# Side-chain chemistry at an antibody interface with ribosomal protein uL29

A helical surface that mixes charged and nonpolar side chains poses a double problem: a binder must cover the nonpolar groups while repaying the charged ones for any water it displaces. The target here, large ribosomal subunit protein uL29 from the Bacteroidota/Chlorobiota group, presents such a surface to an antibody Fv. All structures and binding effects below are inferred by computation, not observed in experiments.

Target sequence: MKARKAEDLRGLPTHELDTFLKESEENVTRLRFQLTLGQLQDTSSIRTLRKDIARMKTILQERKNNAN

Starting Fv: VH: EVQLVESGGGLVQPGGSLRLSCAASGFTLRFWQIHWVRQAPGKGLEWVGLINQYLDNIIYDPKFQDRATISADNSKNTAYLQMNSLRAEDTAVYYCARLQQGRLQYWGQGTLVTVSS VL: DIQMTQSPSSLSASVGDRVTITCRASRDVFNYLNWYQQKPGKAPKVLIYYASSLAEGVPSRFSGSGSGTDYTLTISSLQPEDFATYYCLQALSLQATFGQGTKVEIK

Folding the sequences together gives this model.
């Protein structure tokens, strides 16, 4: 699953990737808040989003470098 | 631009089934949450459920859990709501909507389901 | 299960009036509370999110306030196009919950 999600992220156009990165950062904030409230028992979604946030940032930086 | 278009509504007899479609354009469906919301004639909004393909999560309001199925076909960029064992009280306009930053930002026009003998 | 109770269920007001609509949650929703406007025959439209943030393109006469279990939508000077039904939605839990709605009629 995780390797397929990395491939899927590279397939997004830059504007969609930017939008989804911002959404993912917001989702991490919400899930962490739910964990603090005891409403979230499993942290796997937070870990998945953090990994994918890092991947999206790497992809966006690579595209920025290649545009030069 | 982000657009959602519902279809598949119509007249159905009690006890029947119906599959509604939510065709998405302007974005890649599998990354976003799609919610289903319905509204009986003259009544308020009622949340049915959601699909979050990215986090592998499908959530239903408990009153629909045993007879509703939400799914998606990413090759068609389309989400679906299957309703079984339909009753007169299921008569409603059914909307799909995309969640963005904690709110239902983009909505379709709705599709009418009428359950009548 | 977070229950949302709106009041009033309906109201009549004149153009220019200040209108307030309240929404009470069965538990603290920590400002994860949105307001929607719906006109007859149309899909709902988000007005306010996160209790007090104005959605893009929404006139500044609309505002949201509140915290904890008690939230308010205010229209500072009612206009003819504000004749609609208004809904609150809690967005704290994955299972979202709408209030029953408040119908605003122009006298």
């Amino acid at each position: 699953m995780k390797a397929r999600k990395a491939e899927d992220l590279r397939g997004l156009p830059t504007h969609e990737l930017d939008t989804f990165l911002k959404e993912s950062e917001e989702n991490v904030t919400r899930l962490r808040f739910q964990l603090t409230l005891g409403q979230l028992q499993d942290t796997s979604s937070i870990r998945t989003l953090r990994k994918d946030i890092a991947r999206m940032k790497t992809i966006l930086q690579e595209r920025k470098n290649n545009a030069n | 631009e982000v657009q959602l278009v519902e279809s598949g509504g119509g007249l159905v007899q009690p006890g029947g089934s119906l599959r509604l479609s939510c065709a998405a354009s302007g974005f890649t469906l599998r990354f976003w949450q799609i919610h289903w919301v319905r509204q009986a004639p003259g009544k308020g909004l009622e949340w049915v459920g959601l699909i979050n393909q990215y986090l592998d999560n499908i959530i239903y309001d408990p009153k629909f859990q045993d007879r509703a199925t939400i799914s998606a076909d990413n090759s068609k960029n389309t989400a679906y709501l299957q309703m079984n064992s339909l009753r007169a009280e299921d008569t409603a306009v059914y909307y799909c909507a995309r969640l963005q930053q904690g709110r239902l930002q983009y909505w379709g026009q709705g599709t009418l389901v009428t359950v009548s003998s | 299960d977070i229950q949302m109770t709106q009041s009033p269920s309906s109201l009549s007001a004149s153009v220019g009036d200040r209108v307030t609509i309240t929404c009470r949650a069965s538990r603290d929703v920590f400002n994860y509370l949105n307001w929607y406007q719906q006109k007859p025959g149309k899909a709902p439209k988000v007005l306010i999110y996160y209790a007090s943030s104005l959605a893009e393109g929404v006139p500044s006469r609309f505002s949201g306030s509140g915290s904890g279990t008690d939230y308010t939508l205010t229209i500072s000077s009612l206009q003819p196009e504000d004749f609609a039904t208004y809904y609150c939605l809690q967005a704290l839990s994955l299972q979202a919950t709408f209030g029953q709605g408040t119908k605003v009629e122009i006298k």

Numbering is sequential along each chain. Binder residues are marked heavy or light, and all others belong to the target. Each design is made from the baseline, the best design so far.

## The central helix

Design 1 combines heavy Gln101→Leu in CDR-H3 with light Ala96→Pro in CDR-L3. The glutamine's backbone hydrogen-bonds to Glu23, while the alanine has no persistent contact. Predicted affinity after these edits stands above that of the starting Fv, and both are kept. The leucine preserves the backbone bond and adds packing against Lys22 and Glu26, plausibly along their aliphatic stems. The proline makes no lasting contact, although an effect on loop shape remains possible.

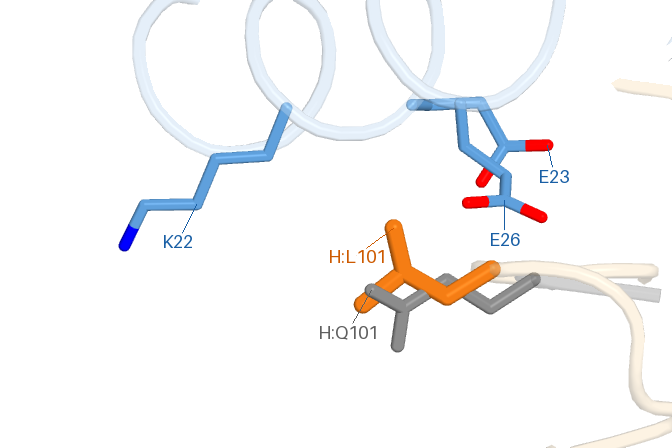
Heavy Gln101→Leu, with the old side chain gray, the new one orange, and target Lys22, Glu23 and Glu26 blue. These views use one predicted model apiece and draw its polar contacts as dashes; the text goes by what most predictions agree on, which may be fewer bonds.

Design 2 makes heavy Leu99→Arg and heavy Gln100→His. Both original residues graze Glu23, and the glutamine also brushes Thr19. Introduced into the binder, the pair improves predicted affinity and joins the baseline. The arginine forms salt bridges with Glu23 and Glu26, which probably outweigh its proximity to the like charge of target Arg30. The histidine remains peripheral.

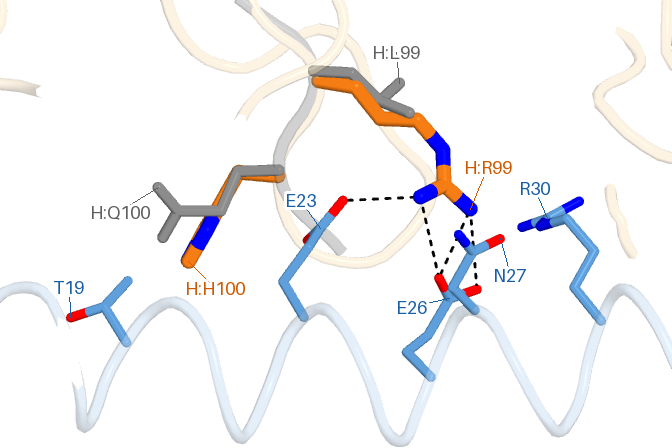
Heavy Leu99→Arg and Gln100→His beside target Thr19, Glu23, Glu26 and Arg30.

Design 3 pairs heavy Gln33→Glu in CDR-H1 with light Leu92→Thr in CDR-L3. The glutamine scarcely reaches Asn27; the leucine lies against Phe33 and Leu37, with a backbone hydrogen bond to Gln34. For this pair, modelled binding is higher, and both edits carry forward. The glutamate forms a salt bridge with target Arg30, perhaps easing that residue's repulsion of heavy Arg99. The threonine gives up Phe33 but retains Gln34 and Leu37.

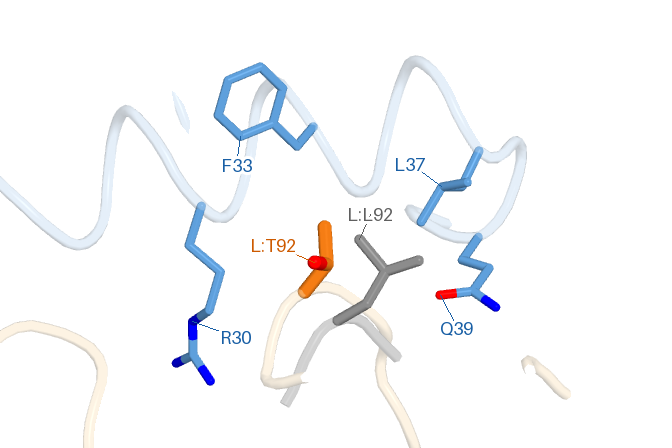
Light Leu92→Thr beside target Arg30, Phe33, Leu37 and Gln39.

Design 4 carries heavy His100→Arg and light Tyr32→Trp. The histidine brushes Thr19 and Glu23, while the CDR-L1 tyrosine hydrogen-bonds to Glu26 and rests against it, Thr29, Arg30 and Phe33. Predicted affinity stands below that of the baseline. The arginine remains marginal, and the tryptophan keeps the other packing but loses Glu26. Either that loss or the added charge could be responsible.

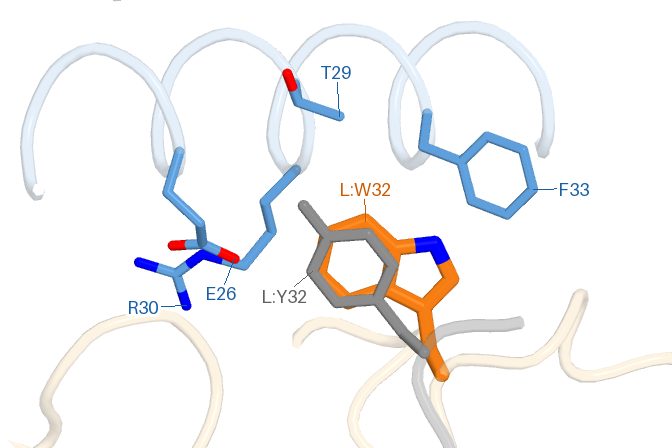
Light Tyr32→Trp beside target Glu26, Thr29, Arg30 and Phe33.

## The patches around target Phe20 and Phe33

Design 5 combines heavy Tyr54→Glu in CDR-H2 with light Phe30→Leu in CDR-L1. The tyrosine contacts Met1, Arg4 and Phe20 and hydrogen-bonds to Asp52; the phenylalanine covers Phe33, Thr36 and Leu37. Together, the edits severely compromise computed affinity. The glutamate gains a salt bridge to Lys5 but sits near Asp52, and the leucine holds only Phe33. Charge repulsion and reduced nonpolar coverage probably both contribute.

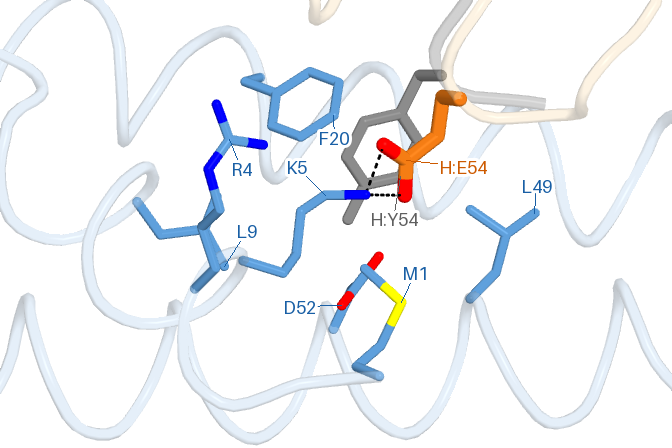
Heavy Tyr54→Glu beside target Lys5, Phe20, Leu49 and Asp52.

Design 6 makes heavy Phe31→Val and light Phe30→Gly. The former phenylalanine meets Asp8, Leu12 and Phe20, and the latter Phe33, Thr36 and Leu37. For these edits, predicted binding is lower. Valine loses Asp8 and glycine hardly reaches Phe33, suggesting that the smaller residues bury too little surface.

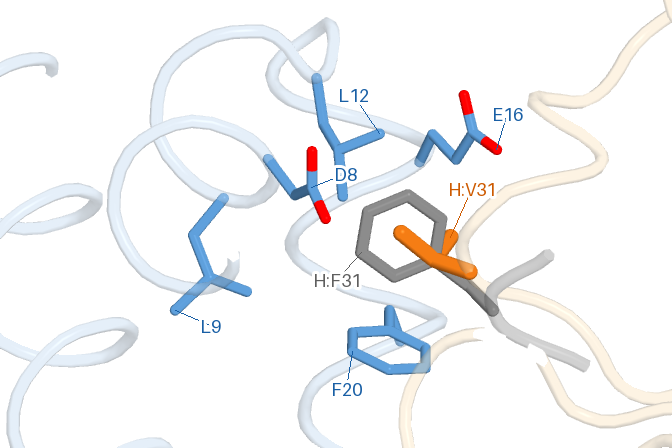
Heavy Phe31→Val beside target Asp8, Leu12 and Phe20.

## CDR-H3 and the flanking loops

Design 7 pairs heavy Leu55→Val, at a contact with Met1, and heavy Leu101→Lys, where the leucine lies along Lys22 and Glu26. Predicted affinity stands far below that of the baseline. Valine still touches Met1, whereas lysine keeps only the backbone bond to Glu23. Lost packing, with a positive charge introduced near Lys22, is the likelier cause.

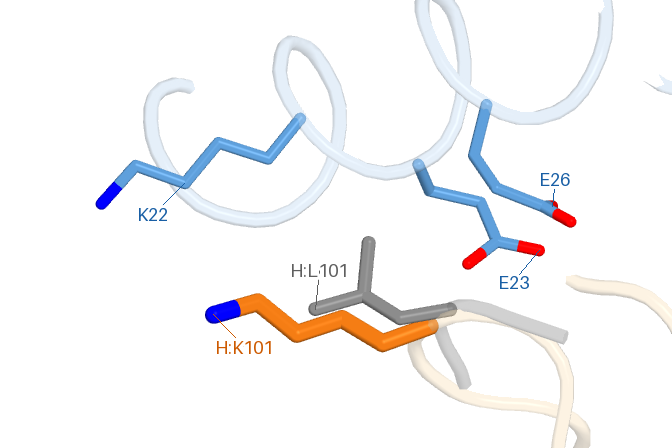
Heavy Leu101→Lys beside target Lys22, Glu23 and Glu26.

Design 8 places heavy Leu101→Phe at the same Lys22 and Glu26 contact, and light Phe30→Asn over Phe33, Thr36 and Leu37. Introduced together, they greatly weaken expected affinity. The new phenylalanine reproduces the leucine's contacts, but the asparagine retains only Phe33. This points toward the light-chain edit without isolating it.

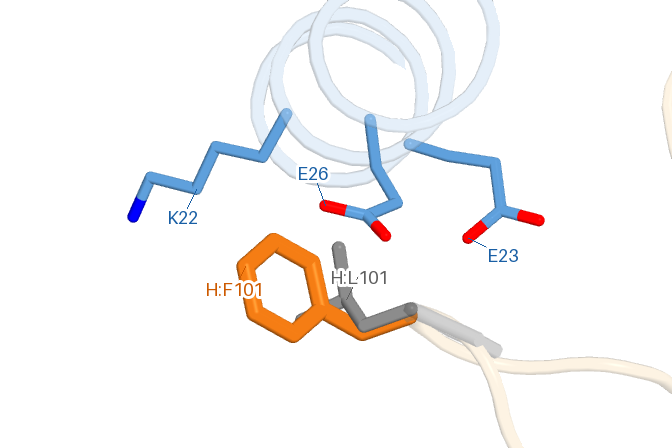
Heavy Leu101→Phe beside target Lys22, Glu23 and Glu26.

Design 9 carries heavy Leu55→Phe and heavy Arg99→Gln. The leucine touches Met1; the arginine bridges Glu23 and Glu26, hydrogen-bonds to Asn27 and lies against target Arg30. For this pair, computed binding is lower. The phenylalanine adds Leu49, apparently too little to offset the salt bridges that neutral glutamine cannot make.

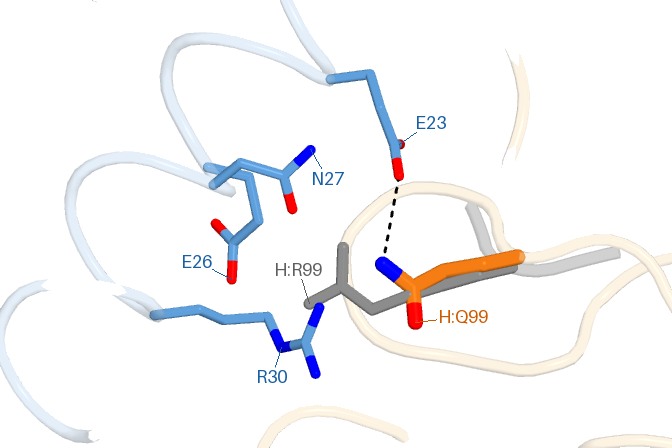
Heavy Arg99→Gln beside target Glu23, Glu26, Asn27 and Arg30.

Design 10 combines heavy Thr28→Leu in CDR-H1 with light Phe30→Asp. The threonine touches Leu12 and hydrogen-bonds to Glu16, while the phenylalanine spans the Phe33 patch. Modelled affinity stands far below that of the baseline. The leucine loses the hydrogen bonding, and the aspartate loses Thr36 and Leu37. Desolvating a carboxylate against Phe33 is probably costly as well.

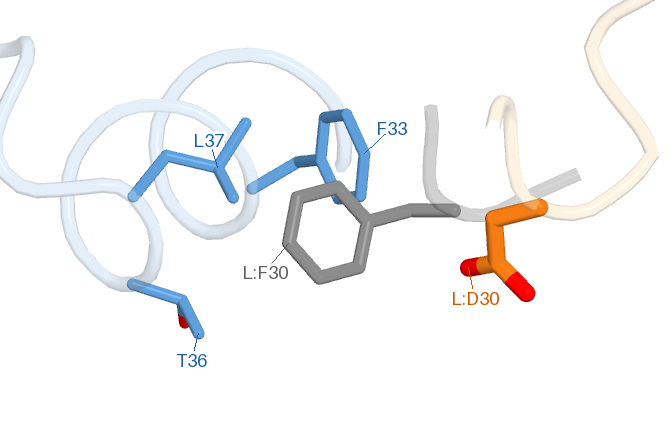
Light Phe30→Asp beside target Phe33, Thr36 and Leu37.

Design 11 makes heavy Tyr54→Asn and heavy Leu101→Lys. The tyrosine sits among Met1, Arg4, Phe20 and Asp52, and the leucine against Lys22 and Glu26. In the binder, these edits sharply compromise predicted affinity. Asparagine reaches only Phe20, and lysine again forfeits the leucine's packing, so both sites probably suffer.

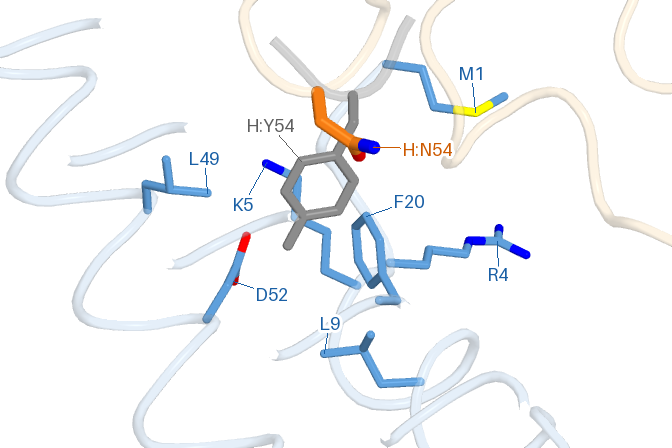
Heavy Tyr54→Asn beside target Met1, Arg4, Phe20 and Asp52.

Design 12 pairs the reversion heavy Arg99→Leu with light Tyr32→Phe. Both outgoing residues make polar contacts with Glu26, and the arginine also engages Glu23 and Asn27. For these edits, modelled binding is lower. The phenylalanine preserves the ring's packing, but the salt bridges and hydrogen bonds disappear, which plausibly leaves the target's glutamates poorly compensated.

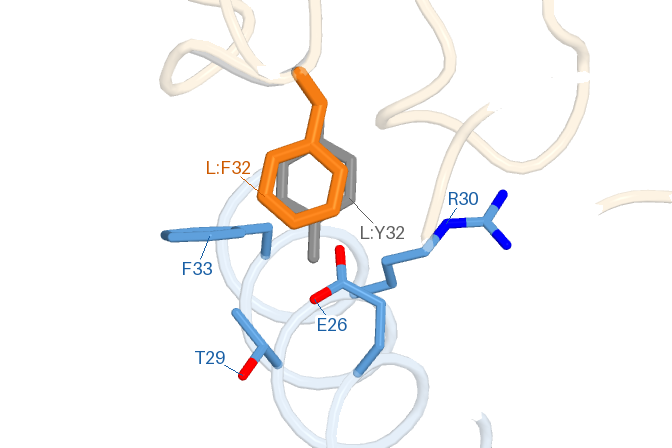
Light Tyr32→Phe beside target Glu26, Thr29, Arg30 and Phe33.

## The light-chain loops and the rim

Design 13 carries heavy His100→Arg, at a glancing contact with Thr19 and Glu23, and light Phe30→Ile, over Phe33, Thr36 and Leu37. Predicted affinity stands below that of the baseline. The arginine gains no salt bridge, and the isoleucine touches only Phe33. Hydrophobicity alone seems not to replace the reach of the ring.

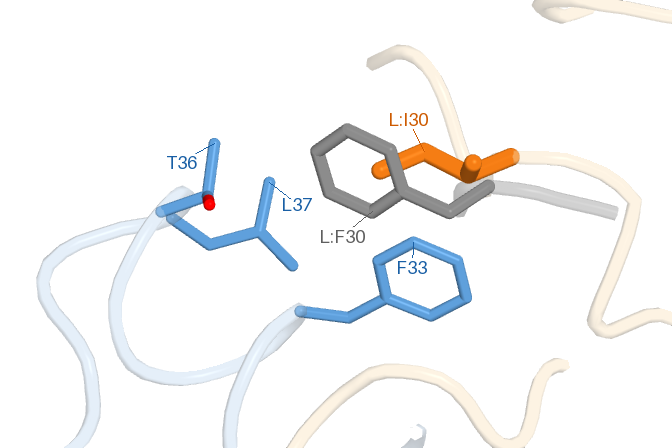
Light Phe30→Ile beside target Phe33, Thr36 and Leu37.

Design 14 combines light Tyr32→Ser with light Ser93→Tyr in CDR-L3. The original tyrosine engages Glu26, Thr29, Arg30 and Phe33, whereas the original serine skims Gln34, Leu37 and Gln39. Introduced together, the edits roughly conserve computed affinity, and the baseline is unchanged. Light Ser32 has no lasting contact, but light Tyr93 settles against Leu37 and Gln39. The gain may offset the loss, or light Tyr32 may matter less than its contacts suggest.

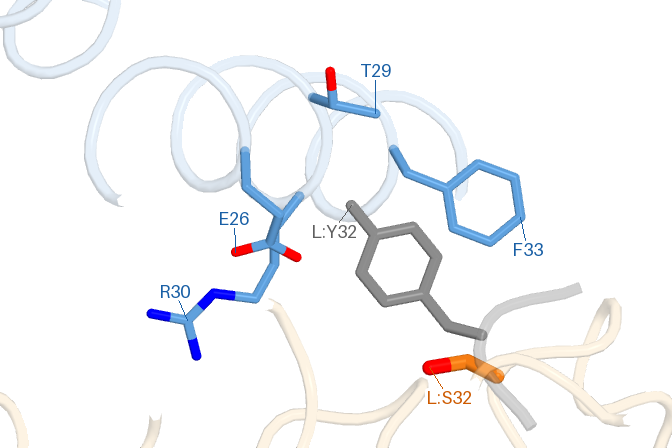
Light Tyr32→Ser beside target Glu26, Thr29, Arg30 and Phe33.

Design 15 makes light Arg27→Ser, where the CDR-L1 arginine touches Leu37, and light Ser93→Arg, at the faint contact with Gln34, Leu37 and Gln39. For this pair, predicted binding is about steady, and neither edit is kept. The new serine leaves Leu37 while the new arginine meets Gln39, apparently an even exchange of peripheral contacts.

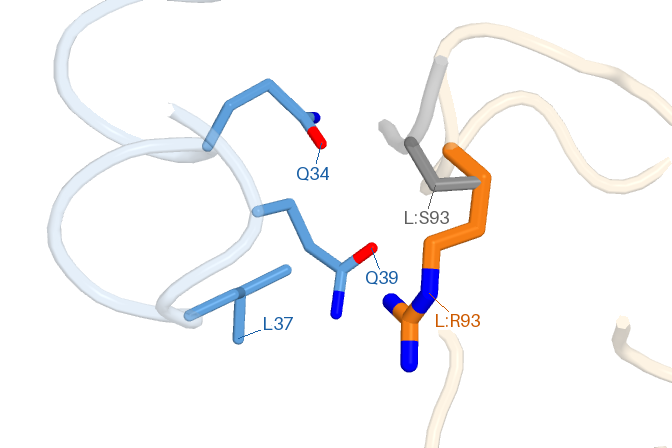
Light Ser93→Arg beside target Gln34, Leu37 and Gln39.

Design 16 pairs heavy Thr28→Ile with light Tyr50→Leu in CDR-L2. The threonine contacts Leu12 and hydrogen-bonds to Glu16; the tyrosine only grazes Glu26. Expected affinity stands roughly level with that of the baseline, which is retained. Isoleucine keeps Leu12 and the backbone bond to Glu16, and its packing on Glu16 may replace the lost hydroxyl bond. The leucine makes no stable contact, at a position with little to lose.

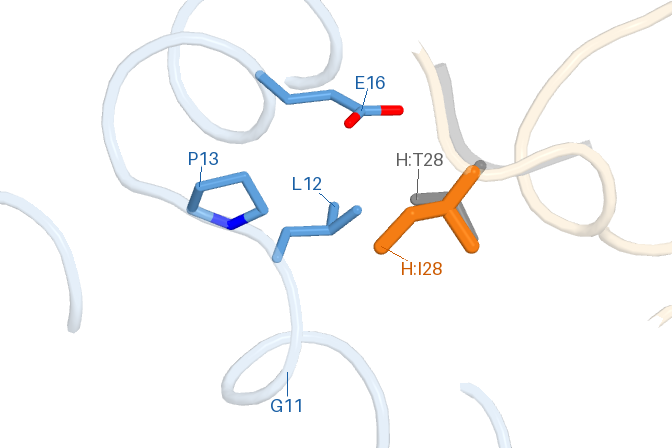
Heavy Thr28→Ile beside target Leu12, Pro13 and Glu16.

## The interface as a whole

Design 3 is the best overall, with a confidently modelled interface and predicted binding far above that of the starting Fv. It carries heavy Gln33→Glu, Leu99→Arg, Gln100→His and Gln101→Leu, with light Leu92→Thr and Ala96→Pro.

Its sequence: VH: EVQLVESGGGLVQPGGSLRLSCAASGFTLRFWEIHWVRQAPGKGLEWVGLINQYLDNIIYDPKFQDRATISADNSKNTAYLQMNSLRAEDTAVYYCARRHLGRLQYWGQGTLVTVSS VL: DIQMTQSPSSLSASVGDRVTITCRASRDVFNYLNWYQQKPGKAPKVLIYYASSLAEGVPSRFSGSGSGTDYTLTISSLQPEDFATYYCLQATSLQPTFGQGTKVEIK

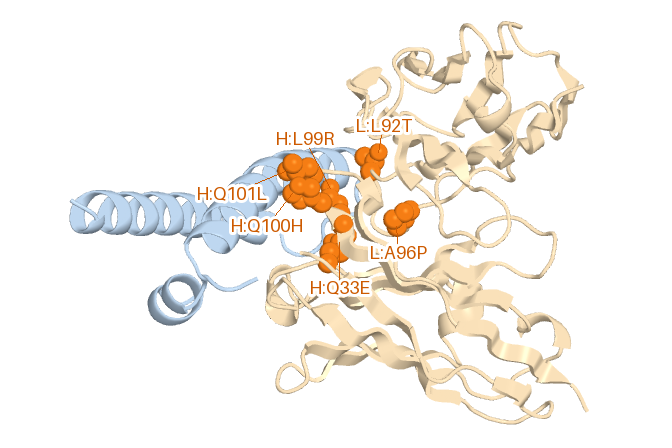
The whole final complex, with the target pale blue, the binder pale orange, and side chains that differ from the start as orange spheres.

Because the edits come in pairs, individual preferences remain inferences. At the centre, the predictions favor complementary charges: heavy Arg99 against Glu23 and Glu26, and heavy Glu33 against target Arg30. Beside these they favor nonpolar heavy Leu101 along Lys22 and Glu26. On the flanks they favor aromatic rings, with heavy Phe31 and Tyr54 around target Phe20, the tyrosine also bonding to Asp52, and light Phe30 across Phe33, Thr36 and Leu37.

The predictions tolerate some variation at heavy position 28 and light positions 27, 50 and 93, and the loss of light Tyr32 when light Tyr93 accompanies it. They disfavor lysine at heavy 101, a neutral residue at heavy 99, and smaller or acidic replacements for the flanking rings.